The starting design is an antibody Fv, with a heavy chain (HC) and a light chain (LC), that has no reliably modelled position on its target, an alpha/beta hydrolase from Microbacterium aerolatum.

Target sequence: MSDEDMSVESWALPIRSAVADLGPDDLVAGHSFGGSILLTVLGERAWRVRRVHLLAMPNWGADGWEVEEYDFDGPEPPQSLTLHHCRDDTVVPFAHLALNTRMLPGARVEAHATGGHQFEDELPELLGA

Starting design: VH: QVQLVESGGGVVQPGRSLRLSCAASGFTFSNYLMHWVRQTTGKGLEWVAIISANGRAKYYADSVKGRLTISRDNSKNTLYLQMNSLRVEDTALYYCARNYFDEELATKFIDIWGQGTMVTVSS VL: DIQMTQSPSTLSASVGDRVTITCRASQSIDEKLAWYQQKPGKAPNLLIYKASTLQSGVPSRFSGSGSGTEFTLTISSLQPDDFATYYCQQDDGLATFGQGTRVEIK

A model of the two together, with the target as the first chain:
């Protein structure tokens, strides 16, 4: 099967499993589409993890990529959210950062001058390995 | 002319409820994050709540969580604050406030304030 | 929460004085700071955003500087219209305000 399966449920299953194992002193990061699904998963129930980083996350609303299935539908997550985006991202345009901030007004915002979609040489303590 | 006009303030006893409204005009309301901010002589300005442009994400100061609810009706250009279980320390002038809008700048500061509506909670 | 501490709480000055107000954040907020002016009986007005950018219509005698944890608002030559209370506000996370600085006539 190709990489074309983008269903929310197929992505959400492993994310729920990973998040279920985390406590309040842990953090979790979601990259790109995985960030979108992580955000949806956070709204499903009261998870113990408190700190969440969303990296190069697409906006799926009317002013973004406009895919209703992936659009954030709430409820508002209680976690401390930080949105990260590199200005030179060629996969998800930097303008999506502003769109996501309007959707998630409680989130902190970290704009990075470089690093591209993969955050090269950025956030070593978060992205490790 | 951009304008925000609050209403619904008044004098109430502790434990009672009030609903504040803010009528917006002169701009495309549905594009903007909106805030409630309150002010007392003793504590100055205190942020209360923020709501996303589509109304689905809402965030609150710890002092009001579970008691105050922000909401909006974009078809009526109106912001609301439902205030339940009011306490004496909720006594303040309540401002409706518009978040600055920029297509490329992710910001959470306020460029337009209403005149405020007074809420007094006393026995 | 990101705490904002302003100093001084009250400042007495004369017309023509250079006035400096400081604001300190409990953690780095980069340049994500706004300044507001509030006159008695009025709502606040935005003066400065992104630490140093003047809002449209604000006189050039107002300036802001700083990044990280320490920020200043400067009025280069105080005018009668500038006697007011000034607040800083961080916009890195959920908004928090400084306690305010009241600028009074000497």
């Amino acid at each position: 099967m190709s990489d074309e399966d983008m269903s929310v449920e197929s992505w959400a299953l492993p994310i729920r499993s990973a998040v279920a194992d985390l406590g309040p002193d842990d953090l979790v990061a979601g990259h790109s589409f995985g960030g979108s699904i992580l955000l949806t998963v956070l709204g499903e129930r009261a998870w113990r993890v408190r700190r969440v980083h969303l990296l190069a996350m697409p906006n799926w609303g009317a002013d973004g990529w406009e895919v209703e299935e992936y659009d954030f539908d709430g409820p508002e997550p209680p976690q401390s959210l930080t949105l990260h985006h590199c200005r030179d991202d060629t996969v998800v345009p930097f303008a999506h950062l502003a769109l996501n901030t309007r959707m998630l007004p409680g989130a902190r915002v970290e704009a990075h001058a470089t690093g591209g979609h993969q955050f090269e040489d950025e956030l070593p303590e978060l992205l490790g390995a | 002319q951009v304008q925000l006009v609050e209403s619904g303030g008044g004098v109430v006893q502790p434990g009672r409820s009030l609903r504040l409204s803010c009528a917006a005009s002169g701009f495309t309301f549905s594009n903007y994050l909106m805030h409630w901010v309150r002010q007392t002589t003793g504590k100055g300005l205190e942020w209360v709540a923020i709501i996303s442009a589509n109304g689905r994400a809402k965030y609150y100061a710890d002092s009001v969580k579970g008691r105050l609810t922000i909401s909006r009706d974009n078809s009526k250009n109106t912001l609301y604050l439902q205030m339940n279980s009011l306490r004496v320390e909720d006594t303040a002038l309540y401002y409706c406030a518009r978040n600055y809008f920029d297509e490329e700048l992710a910001t959470k500061f306020i460029d337009i304030w209403g005149q405020g509506t007074m809420v007094t909670v006393s026995s | 929460d990101i705490q904002m501490t302003q100093s001084p709480s009250t400042l007495s000055a004369s017309v023509g004085d250079r006035v400096t107000i400081t604001c300190r954040a409990s953690q780095s907020i980069d340049e994500k700071l706004a300044w507001y002016q509030q006159k008695p009986g009025k709502a606040p007005n935005l003066l400065i955003y992104k630490a140093s950018t003047l809002q449209s219509g604000v006189p050039s005698r107002f300036s802001g500087s700083g990044s990280g944890t320490e920020f200043t608002l400067t009025i280069s030559s105080l005018q009668p219209d500038d006697f007011a209370t000034y607040y800083c506000q961080q916009d890195d996370g959920l908004a928090t305000f400084g306690q305010g600085t009241r600028v009074e006539i000497k």

Every structure and outcome here is computed, not measured. Numbering runs sequentially along each chain, and residues without an HC or LC prefix belong to the target. Each mutant is built on and compared with the baseline, the best design so far.

## HC 51 and LC 92

Does HC I51L + LC D92E hold the target more tightly? Seemingly not; its predicted grip loosens. Both mutations are conservative, and neither design settles on the target, so there are no dependable contacts to explain the drop.

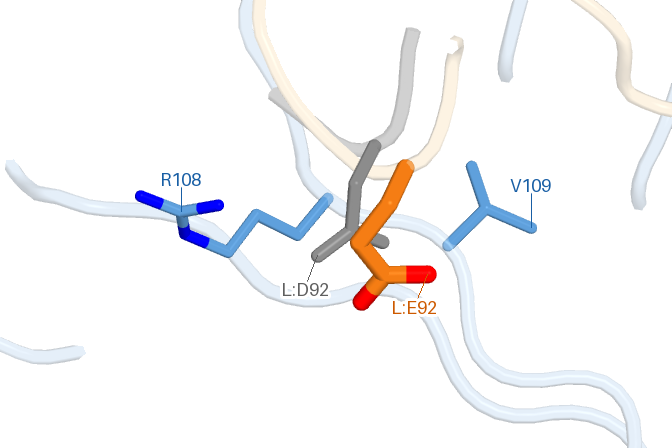
LC D92E near R108 and V109, with the old side chain gray, the new one orange and target residues blue. Only one of the repeated predictions is pictured each time, with dashes for its possible hydrogen bonds; some don't hold up in repeat predictions, and the text doesn't count them.

## LC 95

If only better binders make the cut, does LC A95F qualify? It does; predicted binding rises sharply, and this becomes the baseline. The Fv now adopts a defined pose, yet LC F95 makes no lasting contact with the target. The benefit may be indirect, with the ring bracing CDR-L3 or the junction between the chains.

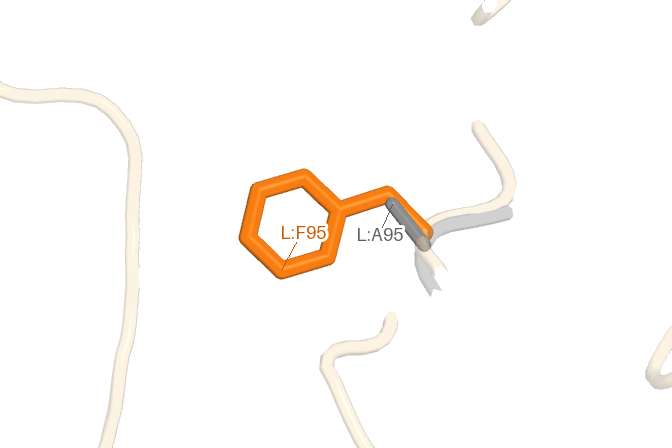
LC A95F, with no target residue near enough to draw.

## HC 33, HC 59 and LC 92

Is HC L33W + HC Y59T + LC D92Y enhancing, neutral or detrimental? Strongly detrimental, by prediction. In the baseline, HC L33 rests against R102 and P105, HC Y59 hydrogen-bonds to E76 and covers P105 and G106, and LC D92 forms a salt bridge with R108. The mutant has no dependable pose. Added bulk, a missing ring and a lost charge could each contribute.

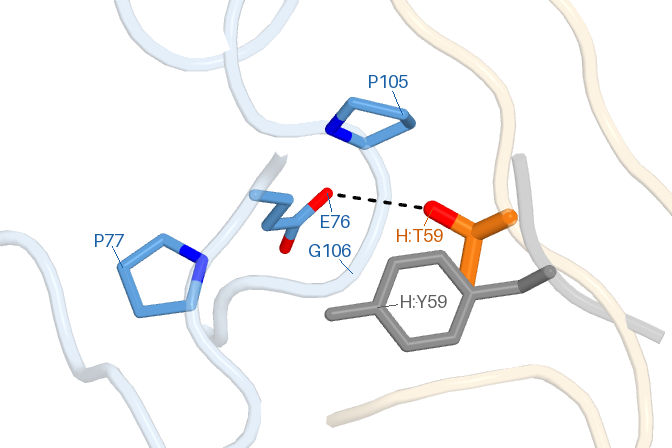
HC Y59T beside E76, P77, P105 and G106.

## HC 50 and 56

True or false: HC I50L + HC R56Y costs binding? True; the predicted loss is large. HC L50 still meets P105, and HC Y56 adds a backbone hydrogen bond at D73 and contact with G74. But HC S52 leaves M103 and P105, and HC A53 loses its backbone hydrogen bond with R102. CDR-H2 may be displaced, though either mutation could be responsible.

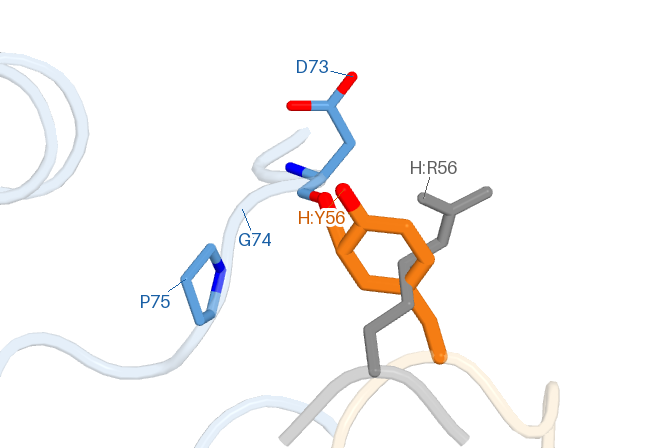
HC R56Y beside D73, G74 and P75.

## HC 59 and 101

Does HC Y59L + HC F101P grip more tightly? Seemingly not; predicted binding falls steeply and the pose becomes uncertain. Two contacting rings go at once: HC Y59 from beside E76 and P105, and HC F101 from A98, T101 and V109. Proline may also distort CDR-H3.

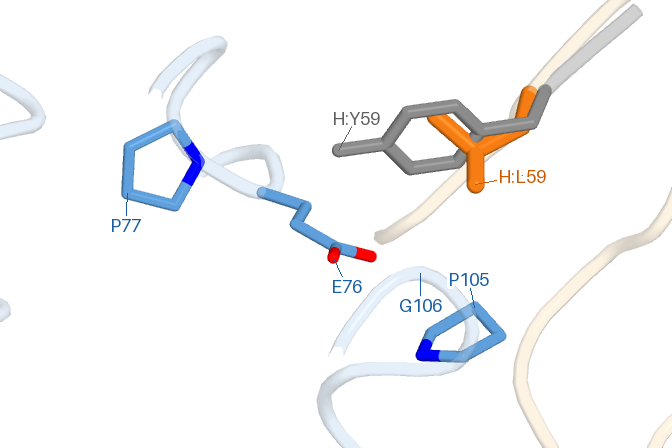
HC Y59L near E76, P77, P105 and G106.

## HC 106

Does HC A106F qualify as an improvement? It doesn't; predicted binding is flat. The alanine only grazes the target, whereas the phenylalanine lies against hydrophobic F94, L97, A98 and V109, and HC E103 gains a salt bridge with R102. Meanwhile HC S52 and HC A53 lose their hold on R102, M103 and P105, so gains and losses may cancel.

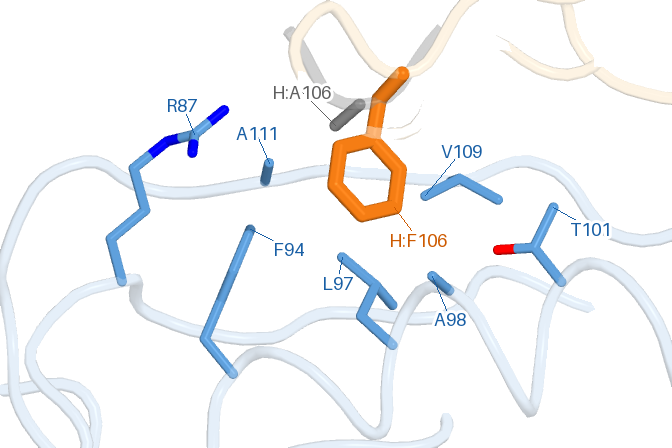
HC A106F among F94, L97, A98 and V109.

## HC 52, LC 32 and LC 93

How should we classify HC S52M + LC K32N + LC G93R? As highly detrimental in the model, with no settled pose. HC S52 fits against M103 and P105, and LC G93 skims residues 105–108, so longer side chains may not fit. LC K32N also removes the charge that pairs with E110. The three effects cannot be separated.

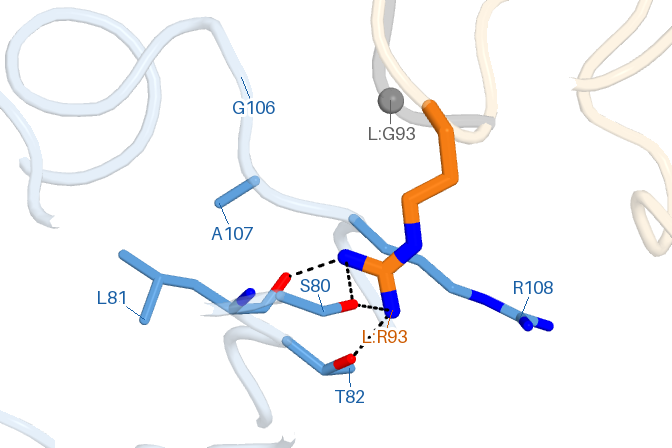
LC G93R near G106, A107 and R108.

## LC 32

True or false: LC K32R gives up some binding? False; predicted binding is retained, without a clear gain. Arginine keeps the lysine's salt bridge with E110 and hydrogen bond to the V109 backbone. It adds packing against R108 but remains close to that like charge. Either basic residue appears to serve, and the baseline keeps lysine.

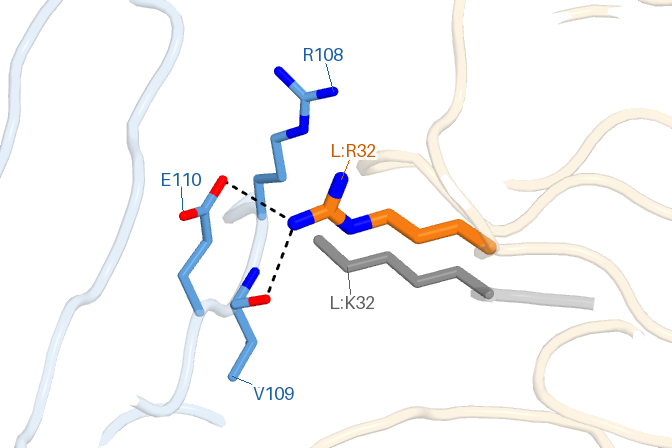
LC K32R beside R108, V109 and E110.

## HC 31

Does HC N31G tighten the hold? Seemingly not; the predicted grip stays similar. HC N31 only brushes D63 and R102, and glycine still brushes R102, suggesting that the side chain contributes little in this baseline.

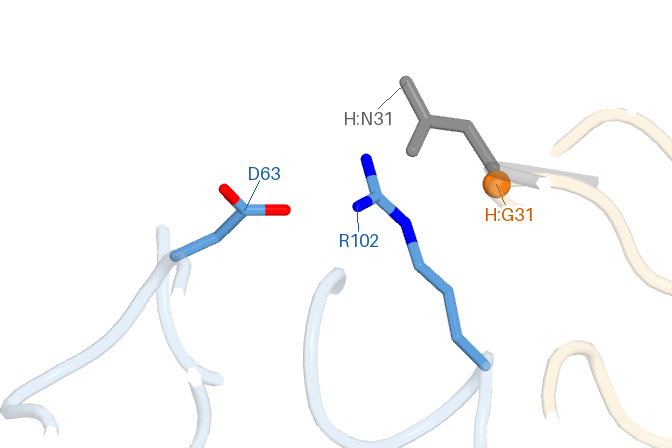
HC N31G near D63 and R102.

## HC 33 and LC 31

Does HC L33N + LC E31D make the cut? It does; predicted binding goes up, and both mutations join the baseline. HC N33 gives up the leucine's contact with P105, stays against R102 and hydrogen-bonds to the T101 backbone. New hydrogen bonds also link the HC N31 backbone to R102 and HC K108 to the P105 backbone. A small amide plausibly suits this exposed end of a helix. LC 31 has no persistent contact either way, but an indirect contribution remains possible.

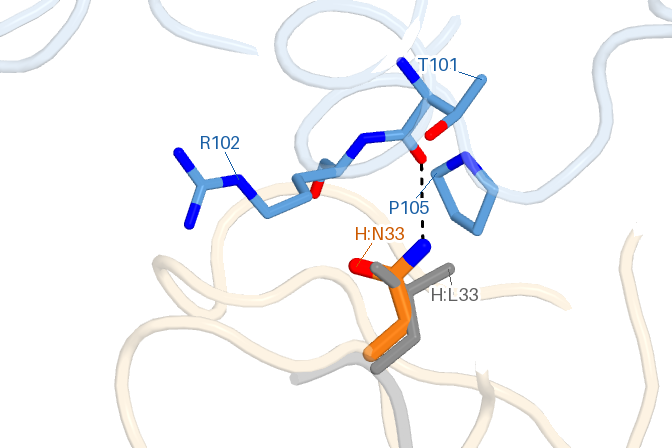
HC L33N beside T101, R102 and P105.

## HC 33

Is HC N33Y enhancing, neutral or detrimental? Detrimental, by a wide predicted margin. Tyrosine touches more than asparagine does, bonding to the backbones of both T101 and R102 and reaching P105. However, HC N31 loses its packing on R102, HC S52 leaves M103, and the HC A53 backbone bond to R102 breaks. The ring probably pushes its neighbors off the target.

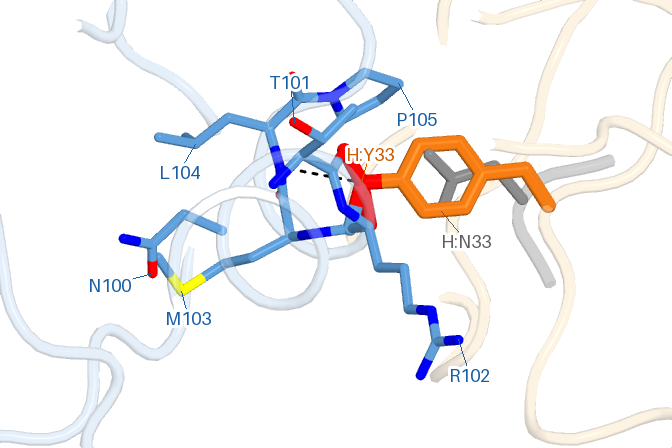
HC N33Y beside T101, R102, M103 and P105.

## HC 31 and LC 92

True or false: HC N31W + LC D92S weakens binding? True, as modelled. HC W31 keeps the backbone hydrogen bond to R102 but not the packing. LC S92 reduces the salt bridge with R108 to a hydrogen bond, while LC K32 loses its bridge with E110 and LC L94 leaves G106. Losing two charge pairs is a plausible cause, though neither mutation is tested alone.

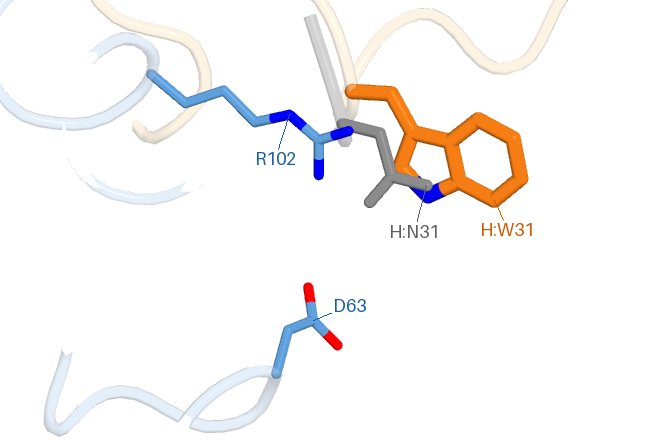
HC N31W near D63 and R102.

## HC 56, 59 and 105

Does HC R56N + HC Y59F + HC L105F hold on more tightly? Seemingly yes; predicted binding improves, and all three enter the baseline. HC N56 trades a salt bridge with D73 and a hydrogen bond to the F72 backbone for one to the D73 backbone. HC F59 gives up the tyrosine's hydrogen bonds to E76 and P77, but lies across E76, P105 and G106, so the ring may matter more than the hydroxyl. HC F105, like the leucine, only grazes R87. The credit belongs to the set.

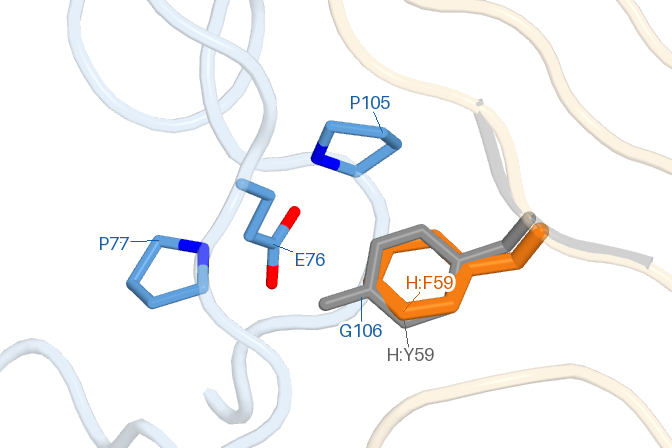
HC Y59F beside E76, P77, P105 and G106.

## HC 33, 52 and 101

Does HC N33G + HC S52F + HC F101V qualify as a better binder? It doesn't; predicted binding drops sharply, leaving no reliable pose. Glycine removes the amide that bonds to T101, phenylalanine may crowd M103 and P105, and valine probably cannot span L97, A98, T101 and V109 as HC F101 does. Any of these could matter.

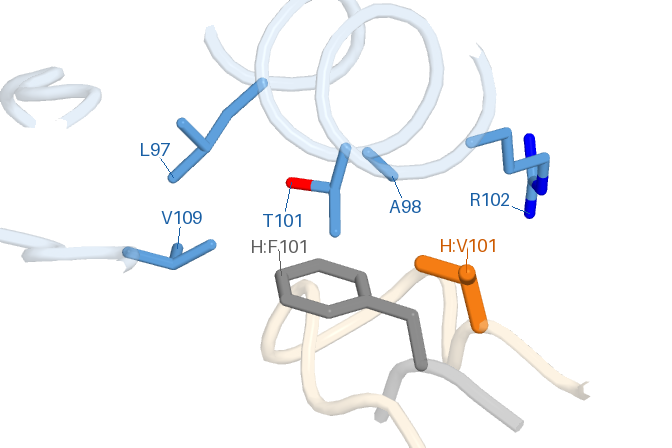
HC F101V near L97, A98, T101 and V109.

## What the target wants

The best design carries HC L33N + HC R56N + HC Y59F + HC L105F and LC E31D + LC A95F. It has a confident modelled interface and far better predicted binding than the start.

Final design: VH: QVQLVESGGGVVQPGRSLRLSCAASGFTFSNYNMHWVRQTTGKGLEWVAIISANGNAKFYADSVKGRLTISRDNSKNTLYLQMNSLRVEDTALYYCARNYFDEEFATKFIDIWGQGTMVTVSS VL: DIQMTQSPSTLSASVGDRVTITCRASQSIDDKLAWYQQKPGKAPNLLIYKASTLQSGVPSRFSGSGSGTEFTLTISSLQPDDFATYYCQQDDGLFTFGQGTRVEIK

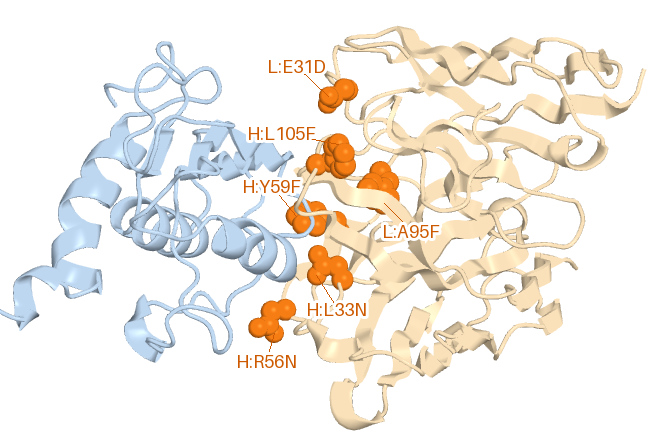
The final complex, with the target pale blue, the binder pale orange and side chains that differ from the start as orange spheres.

The predictions favor a close fit along target residues 101–110. Compact side chains at HC N33 and HC S52 appear to let HC N31 and HC A53 reach R102, while HC I50 meets P105 and HC K108 bonds to the P105 and A107 backbones. At the edges, HC N56 bonds to the D73 backbone, and the backbones of HC E103 and HC E104 bond to R87.

They also favor aromatic rings at HC 59, over E76, P105 and G106, and at HC 101, over L97, A98, T101 and V109, although these are only ever removed alongside other mutations. The light chain supplies complementary charges: aspartate at LC 92 for R108, and lysine or arginine at LC 32 for E110. Phenylalanine at LC 95 gives the largest predicted step up without steadily touching the target.

The models argue against a bulky ring at HC 33 and, less directly, against enlarging HC 52 or LC 93 or removing those charges. Extra contacts at one position can come at the expense of its neighbors.